Fitting a nanobody to ribosomal protein bS16

A lysine at the very end of the chain marks this site on small ribosomal subunit protein bS16, from Bdellovibrionota. Beside it lie helices, a short strand and a loop. The binder is a 121-residue nanobody, numbered sequentially along its chain. All structures here are modeled, so read every effect on binding as a prediction rather than a measurement.

Target: MAVSIRLSRQGAKKHPQYLIVAVDSQSKRDGEYLEKLGHYYPKAKTQAEKIEINAEALKAWQAKGAQLSQTVGQLVKTLAK

Starting nanobody: QVQLVESGGGLVQAGGSLRLSCAASGRTDSILAEGWFRQAPGKEREFVAVVLSINGDTDYAHSVKGRFTISRDNAKNTVYLQMNSLKPEDTAVYYCAVLMPDRSGRLRWYWGQGTQVTVSS

Predicted complex (target, then binder):
């Protein structure tokens, strides 16, 4: 089983937000995930407030070989600039 | 938490090359990205290069693209910056940095102490 860490859409029309989730990378359904890892708040005022993530859960999934999806990867790149 | 040790800085003539190294230790398995930033005297710290932990994707500041290469050795938890065709305007303190969550889950950059690179004409 290949696990990826992806964004899952949530929130109201005016206040978009996303869950950061661990999923089976072959899963075809956005609403199914193995574990909720955190949140992405695109409207947050500072870059540090945009992403909130469970460090222990992230560490556990990465130790099992989980990888960030391209979408999460692009978000991380944006935070670096 | 995480410790970063930079090495490889120094004095070099314009057109020369240097390779910077940054060894990471401690809480390294949650690292999402590793990068290099630099700060010249009287200027703000600026982005130089980043590599993502999941797939090796890289990105560069426009001013260094084609001259600098970032790479990572996963087995050693070490990131490198190969700097070729150096120019006097590359003179700065270079900082290694890692992007990872703090205890509250917020992503933070964690910084090394910096290494001086000086490029003479």
């Amino acid at each position: 089983m290949a696990v990826s860490i992806r964004l899952s859409r949530q929130g109201a029309k005016k206040h978009p937000q996303y869950l950061i989730v661990a999923v089976d990378s072959q899963s075809k359904r956005d609403g199914e995930y193995l574990e909720k890892l955190g949140h992405y708040y695109p409207k947050a005022k500072t870059q540090a407030e945009k992403i909130e993530i469970n460090a222990e859960a992230l560490k556990a999934w990465q130790a099992k070989g989980a990888q960030l999806s391209q979408t999460v990867g692009q978000l991380v790149k944006t935070l670096a600039k | 938490q995480v410790q970063l040790v930079e090495s490889g800085g120094g004095l070099v003539q314009a057109g020369g090359s240097l390779r910077l190294s940054c060894a990471a230790s401690g809480r390294t398995d949650s690292i999402l990205a590793e990068g290099w930033f630099r700060q010249a005297p009287g200027k703000e710290r600026e982005f130089v290069a980043v590599v993502l932990s999941i797939n090796g994707d890289t990105d560069y500041a426009h001013s260094v693209k084609g001259r600098f290469t970032i790479s990572r050795d996963n087995a050693k938890n070490t990131v490198y910056l190969q700097m070729n065709s150096l120019k006097p305007e590359d003179t700065a303190v270079y900082y290694c940095a890692v992007l990872m969550p703090d205890r509250s889950g917020r992503l933070r950059w964690y910084w090394g102490q910096g290494t001086q690179v000086t490029v003479s004409s």

Each candidate changes the reference, meaning the best nanobody so far, and is compared with it.

Q: What does A33D do in CDR1, where the binder's Ala33 grazes the target's Val76?

A: The candidate is expected to be a much weaker binder, and it has no reliable pose. A charge may be poorly tolerated beside valine.

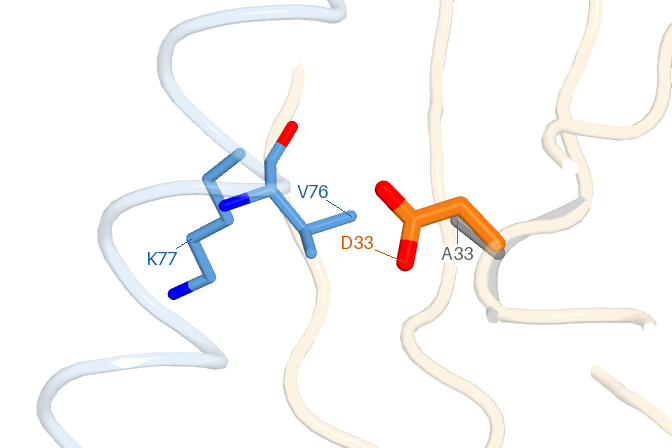
A33D overlaid on the earlier pose near target Val76 and Lys77, with the old side chain gray, the new one orange and target residues blue. In every panel, a dashed line is a polar contact in that particular model; the discussion ignores those that don't recur across predictions.

Q: What about I54S+L99F+R106N? In CDR2, Ile54 rests on the target's Gln67 and Leu68. In CDR3, Leu99 brushes target Val76, and Arg106 skims target Ala48, Glu49, Ile51 and Ile53.

A: This is expected to be a stronger binder and becomes the reference. Phe99 lies against the target's Val76, Leu79 and Ala80, Ser54 keeps Leu68, and Asn106 makes only glancing contact. Fuller hydrophobic packing could explain the gain, but the three changes share the credit.

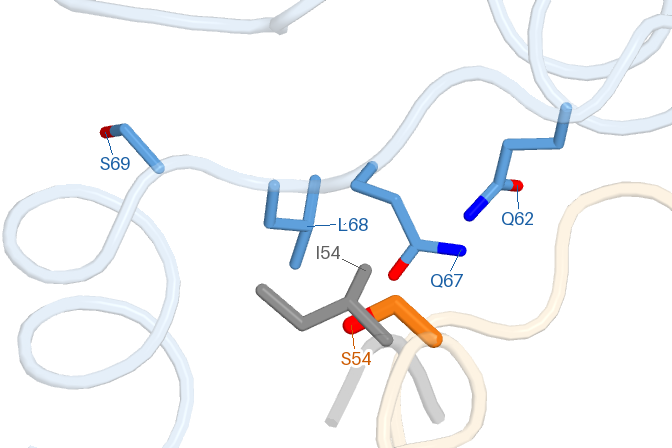
I54S beside target Gln62, Gln67, Leu68 and Ser69.

Q: How does A33N fare, with Ala33 now just reaching the target's Val76 and Ala80?

A: A much weaker binder is expected, with no convincing placement. Asparagine is neutral, so size or polarity may matter here more than charge.

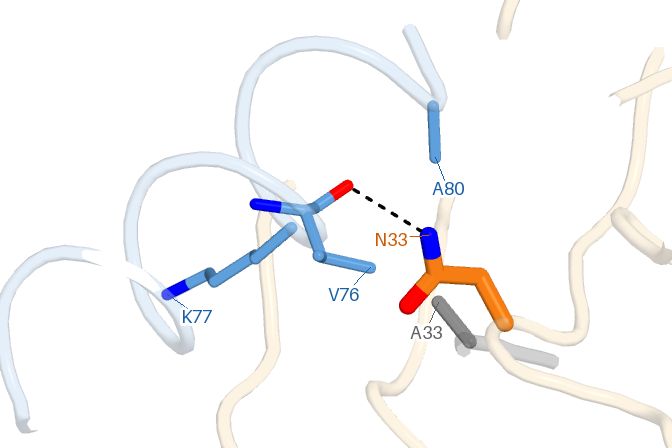
A33N near target Val76, Lys77 and Ala80.

Q: What follows from N55G, at a CDR2 asparagine with no lasting target contact?

A: The candidate is expected to bind more strongly and takes over as the reference. The Gly55 backbone hydrogen-bonds to the target's Gln67. In CDR1, Asp29 and Ile31 gain backbone hydrogen bonds to target Gln62, and Leu32 reaches target Leu68. Glycine's flexibility probably lets the loops settle closer.

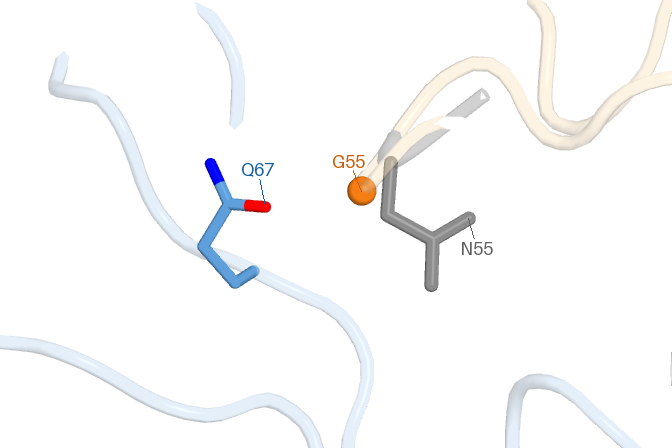
N55G beside target Gln67.

Q: And D59Y+F99M+S104H? Asp59 in CDR2 forms a salt bridge with the target's Lys81, Phe99 covers target Val76, Leu79 and Ala80, and Ser104 in CDR3 grazes target Glu52.

A: Predicted binding is far weaker, and no dependable complex emerges. A charge pair and an aromatic ring disappear together, so the cause is unresolved.

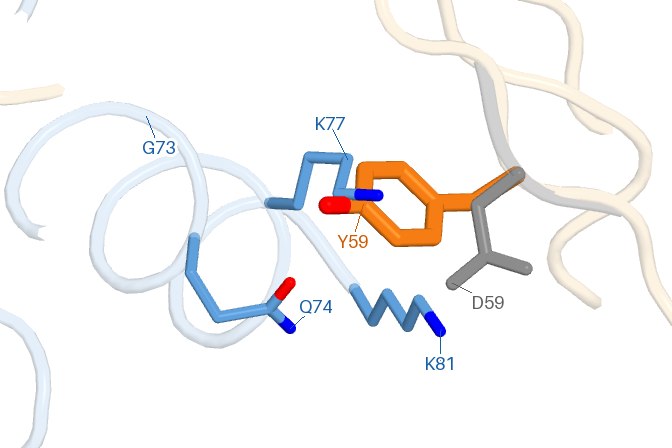
D59Y overlaid on the earlier pose near target Gly73, Gln74, Lys77 and Lys81.

Q: What does D59A do alone, at the aspartate paired with the target's Lys81?

A: It is expected to make a much weaker binder, without a settled pose. Alanine adds no bulk, which points to the lost carboxylate and its salt bridge.

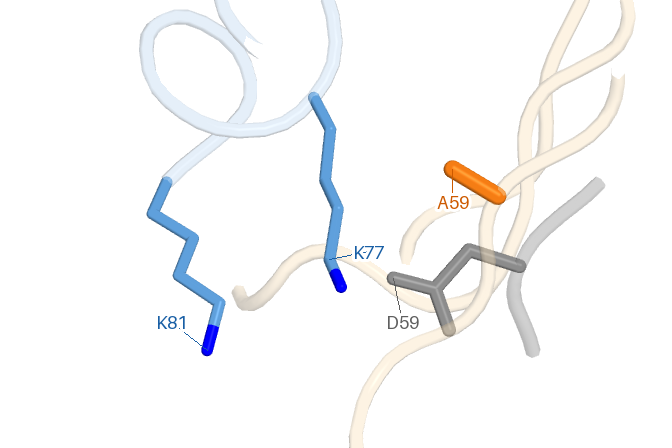
D59A near target Lys77 and Lys81.

Q: What comes of R27K+S54G+T58Y? Arg27 in CDR1 pairs with the target's Glu56. In CDR2, Ser54 now hydrogen-bonds to target Gln67 and the Leu68 backbone, while Thr58 brushes target Lys77.

A: Expect a far weaker binder, with no trustworthy pose. Losing the serine hydroxyl may contribute, though either other change could be responsible.

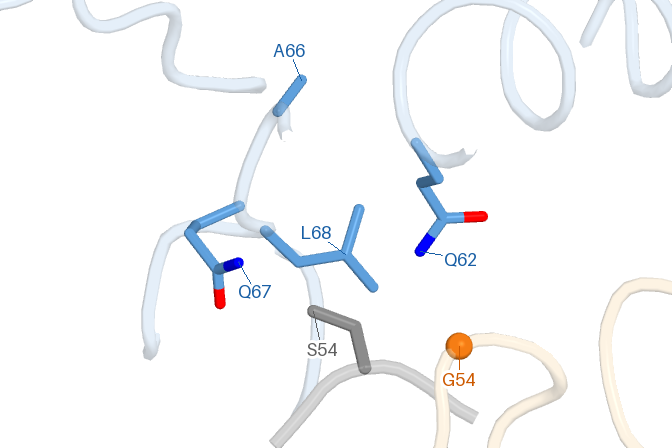
S54G beside target Gln62, Ala66, Gln67 and Leu68.

Q: How about L32R, where CDR1's Leu32 nestles among the target's Leu58, Leu68 and Val76?

A: Binding is expected to be much weaker, and the nanobody finds no clear position. Burying a long, charged side chain among these hydrocarbons is probably costly.

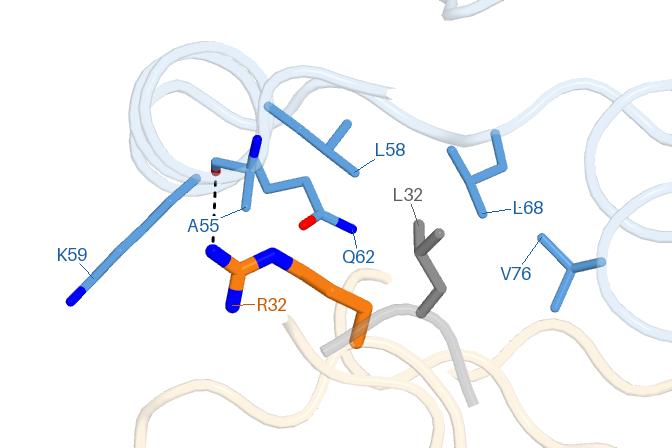
L32R among target Ala55, Leu58, Lys59, Gln62, Leu68 and Val76.

Q: What happens with L52F+G55R+P101D? CDR2's Leu52 lies on the target's Gly73, Val76 and Lys77, and Gly55 bonds to target Gln67. CDR3's Pro101 sits against target Ile53, Ala55 and Leu58.

A: This combination is expected to be a far weaker binder and lacks a credible pose. Extra bulk, lost flexibility and a charge on a nonpolar surface are all possible causes.

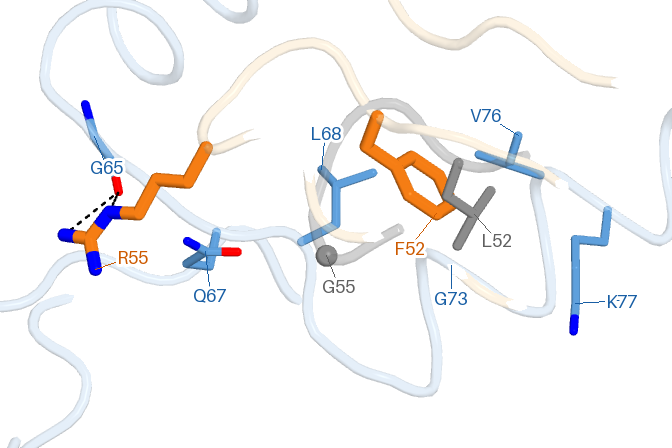
L52F and G55R near target Gly65, Gln67, Leu68, Gly73, Val76 and Lys77.

Q: Where does S54E lead, given Ser54's packing and hydrogen bonds with the target's Gln67 and Leu68?

A: To what is expected to be a weaker binder. Glu54 keeps the bond to the target's Leu68 backbone but loses the one to Gln67. CDR1 gives up its bonds to target Gln62 and its contact with Leu68. New contacts with target Gln47, Ala48 and Lys77 apparently fail to compensate, suggesting that the longer side chain shifts the nanobody.

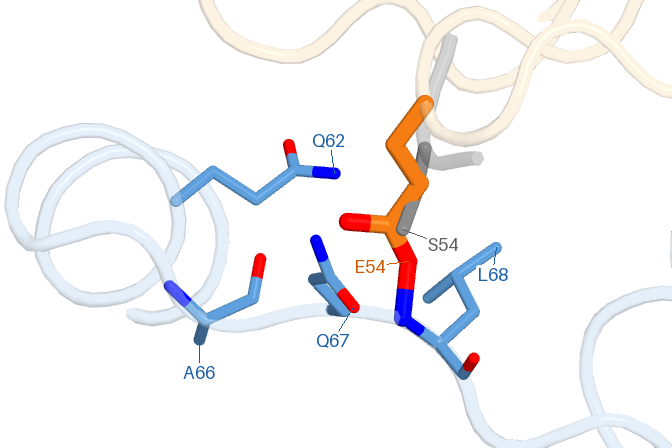
S54E beside target Gln62, Ala66, Gln67 and Leu68.

Q: What of L32A+S54Y+L107W? Leu32 touches the target's Leu58, Leu68 and Val76, Ser54 bonds to target Gln67 and Leu68, and CDR3's Leu107 leans on target Ile51.

A: A far weaker binder is the prediction, with no reliable arrangement. The changes may leave a cavity at one spot and crowd two others, but their effects cannot be separated.

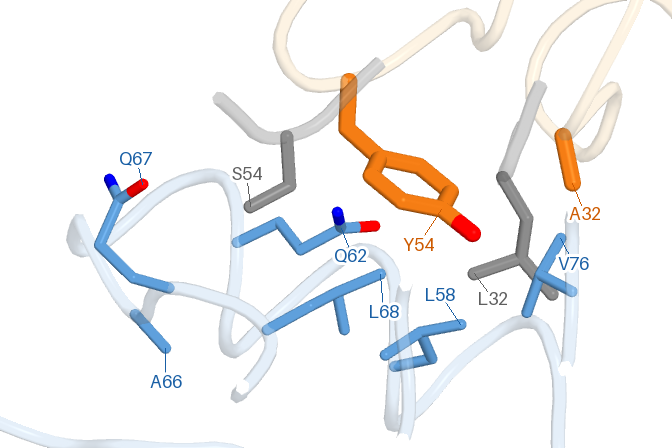
S54Y and L32A near target Leu58, Gln62, Ala66, Gln67, Leu68 and Val76.

Q: What does L52A do to the leucine resting on the target's Gly73, Val76 and Lys77?

A: The candidate is expected to be a much weaker binder and has no firm pose. Alanine is probably too short to fill the space against this helix.

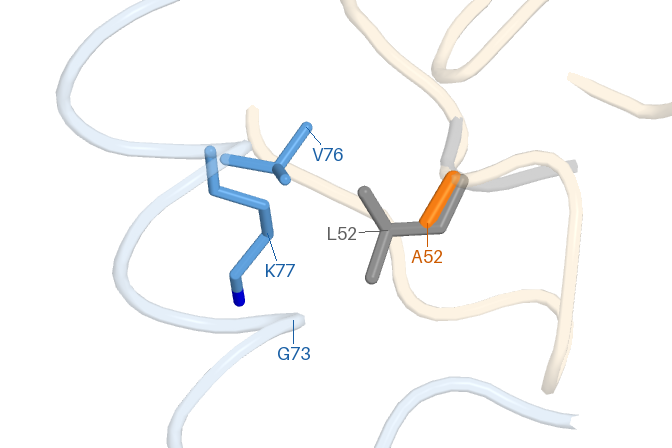
L52A overlaid on the earlier pose near target Gly73, Val76 and Lys77.

Q: How does L107F play out, where Leu107 meets the target's Ile51?

A: Expected binding falls sharply, and the placement becomes uncertain. Both side chains are hydrophobic, so a rigid ring may be the wrong shape beside this strand.

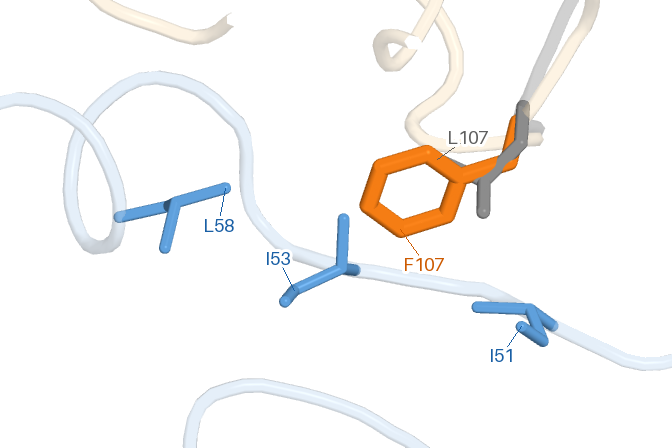
L107F near target Ile51, Ile53 and Leu58.

Q: What about A33Y, at the alanine lightly touching the target's Val76?

A: It is expected to be a much weaker binder, without a dependable pose. Acidic, amide and aromatic replacements all fare badly, so this position probably has room only for something small.

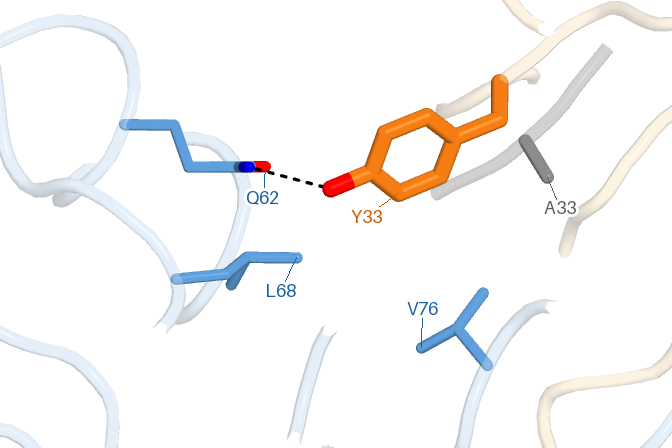
A33Y near target Gln62, Leu68 and Val76.

Q: What is the effect of F99P, where Phe99 spans the target's Val76, Leu79 and Ala80?

A: Much weaker binding is expected, and no clear complex forms in the model. Proline offers less packing surface and may also distort the base of CDR3.

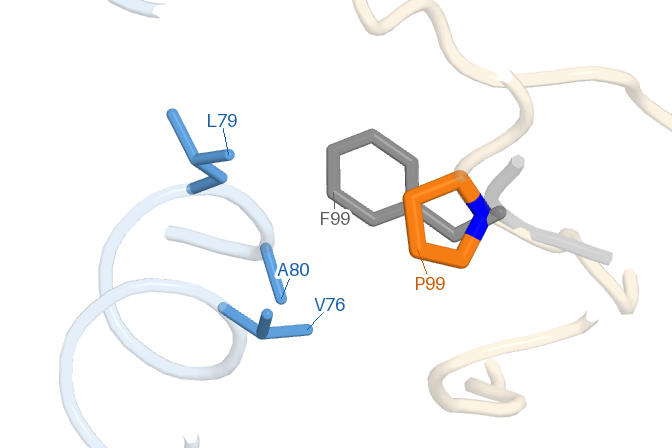
F99P near target Val76, Leu79 and Ala80.

Q: And W109H, where CDR3's Trp109 lies against the target's Ala80 and hydrogen-bonds to its backbone?

A: This candidate is expected to be a much stronger binder and is the new reference. His109 keeps both interactions. Elsewhere, the binder's Ser30 bonds to the target's Ala55 backbone, framework Phe37 meets target Lys81, and the Leu107 backbone bonds to target Gln47. The local contacts do not explain the gain, though a smaller ring may allow closer seating.

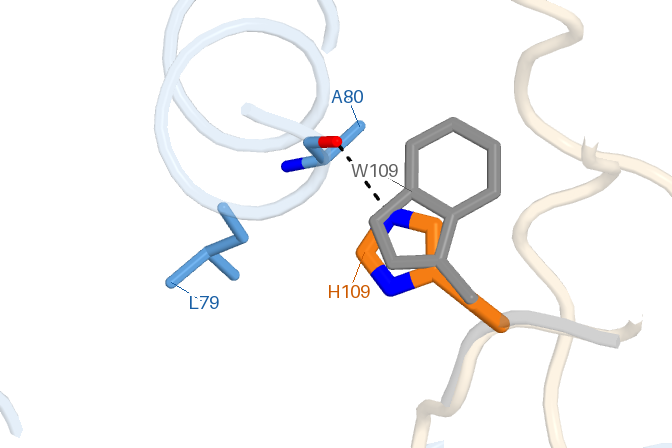
W109H beside target Leu79 and Ala80.

Q: What does F99L do, returning leucine to the spot where Phe99 covers the target's Val76, Leu79 and Ala80?

A: The result is expected to be a much weaker binder. Leu99 still touches the target's Leu79 and Ala80 but no longer packs against Val76. Hydrogen bonds from binder Ser30, Ile31 and Leu107 also vanish. The ring's reach seems to help hold the wider interface in place.

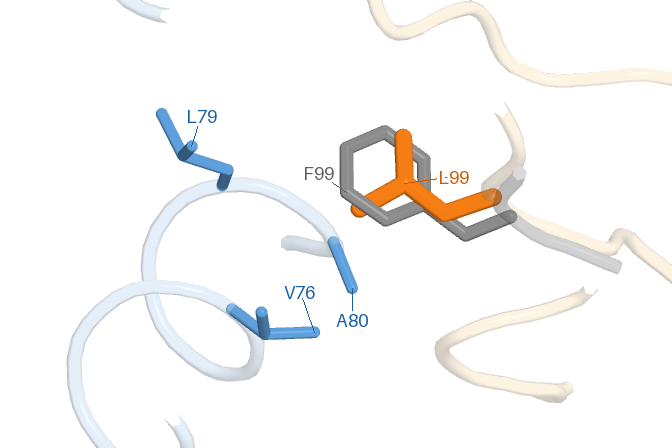
F99L near target Val76, Leu79 and Ala80.

The best design carries I54S+N55G+L99F+R106N+W109H. It is expected to be a much stronger binder than the start, and its interface is modeled with confidence.

Final nanobody: QVQLVESGGGLVQAGGSLRLSCAASGRTDSILAEGWFRQAPGKEREFVAVVLSSGGDTDYAHSVKGRFTISRDNAKNTVYLQMNSLKPEDTAVYYCAVFMPDRSGNLRHYWGQGTQVTVSS

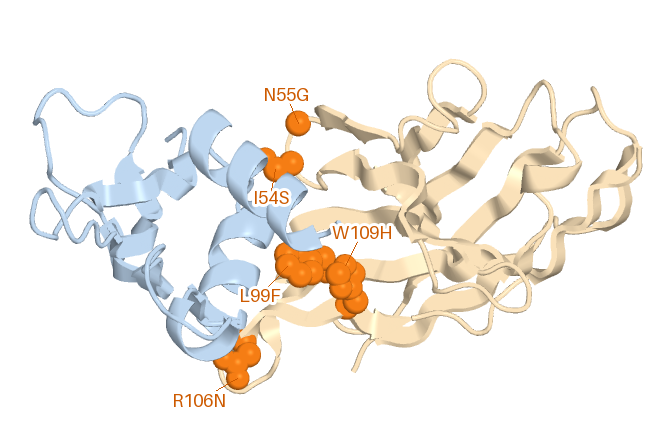
The final complex, with the target pale blue, the binder pale orange and side chains that differ from the start as orange spheres.

The predictions favor well-fitted hydrophobic side chains around the target's Val76: leucines at binder positions 32 and 52, phenylalanine at 99 and a small alanine at 33. Along the target's strand, binder Pro101 and Leu107 supply packing, and Gly105 pairs backbones with target Ile53.

Around that core, they favor binder Asp59 facing the target's Lys81, and compact Ser54 and Gly55 against its Gln67 and Leu68. At binder position 109, histidine is preferred to tryptophan for bonding to target Ala80. Binder Arg27 and Asp57 add salt bridges to target Glu56 and Lys77, though neither is tested alone.

The changes to avoid, by these predictions, are charge at binder position 32, larger residues at 33, glutamate at 54, phenylalanine at 107, shrinking Leu52 or Phe99, and removing the acid at 59.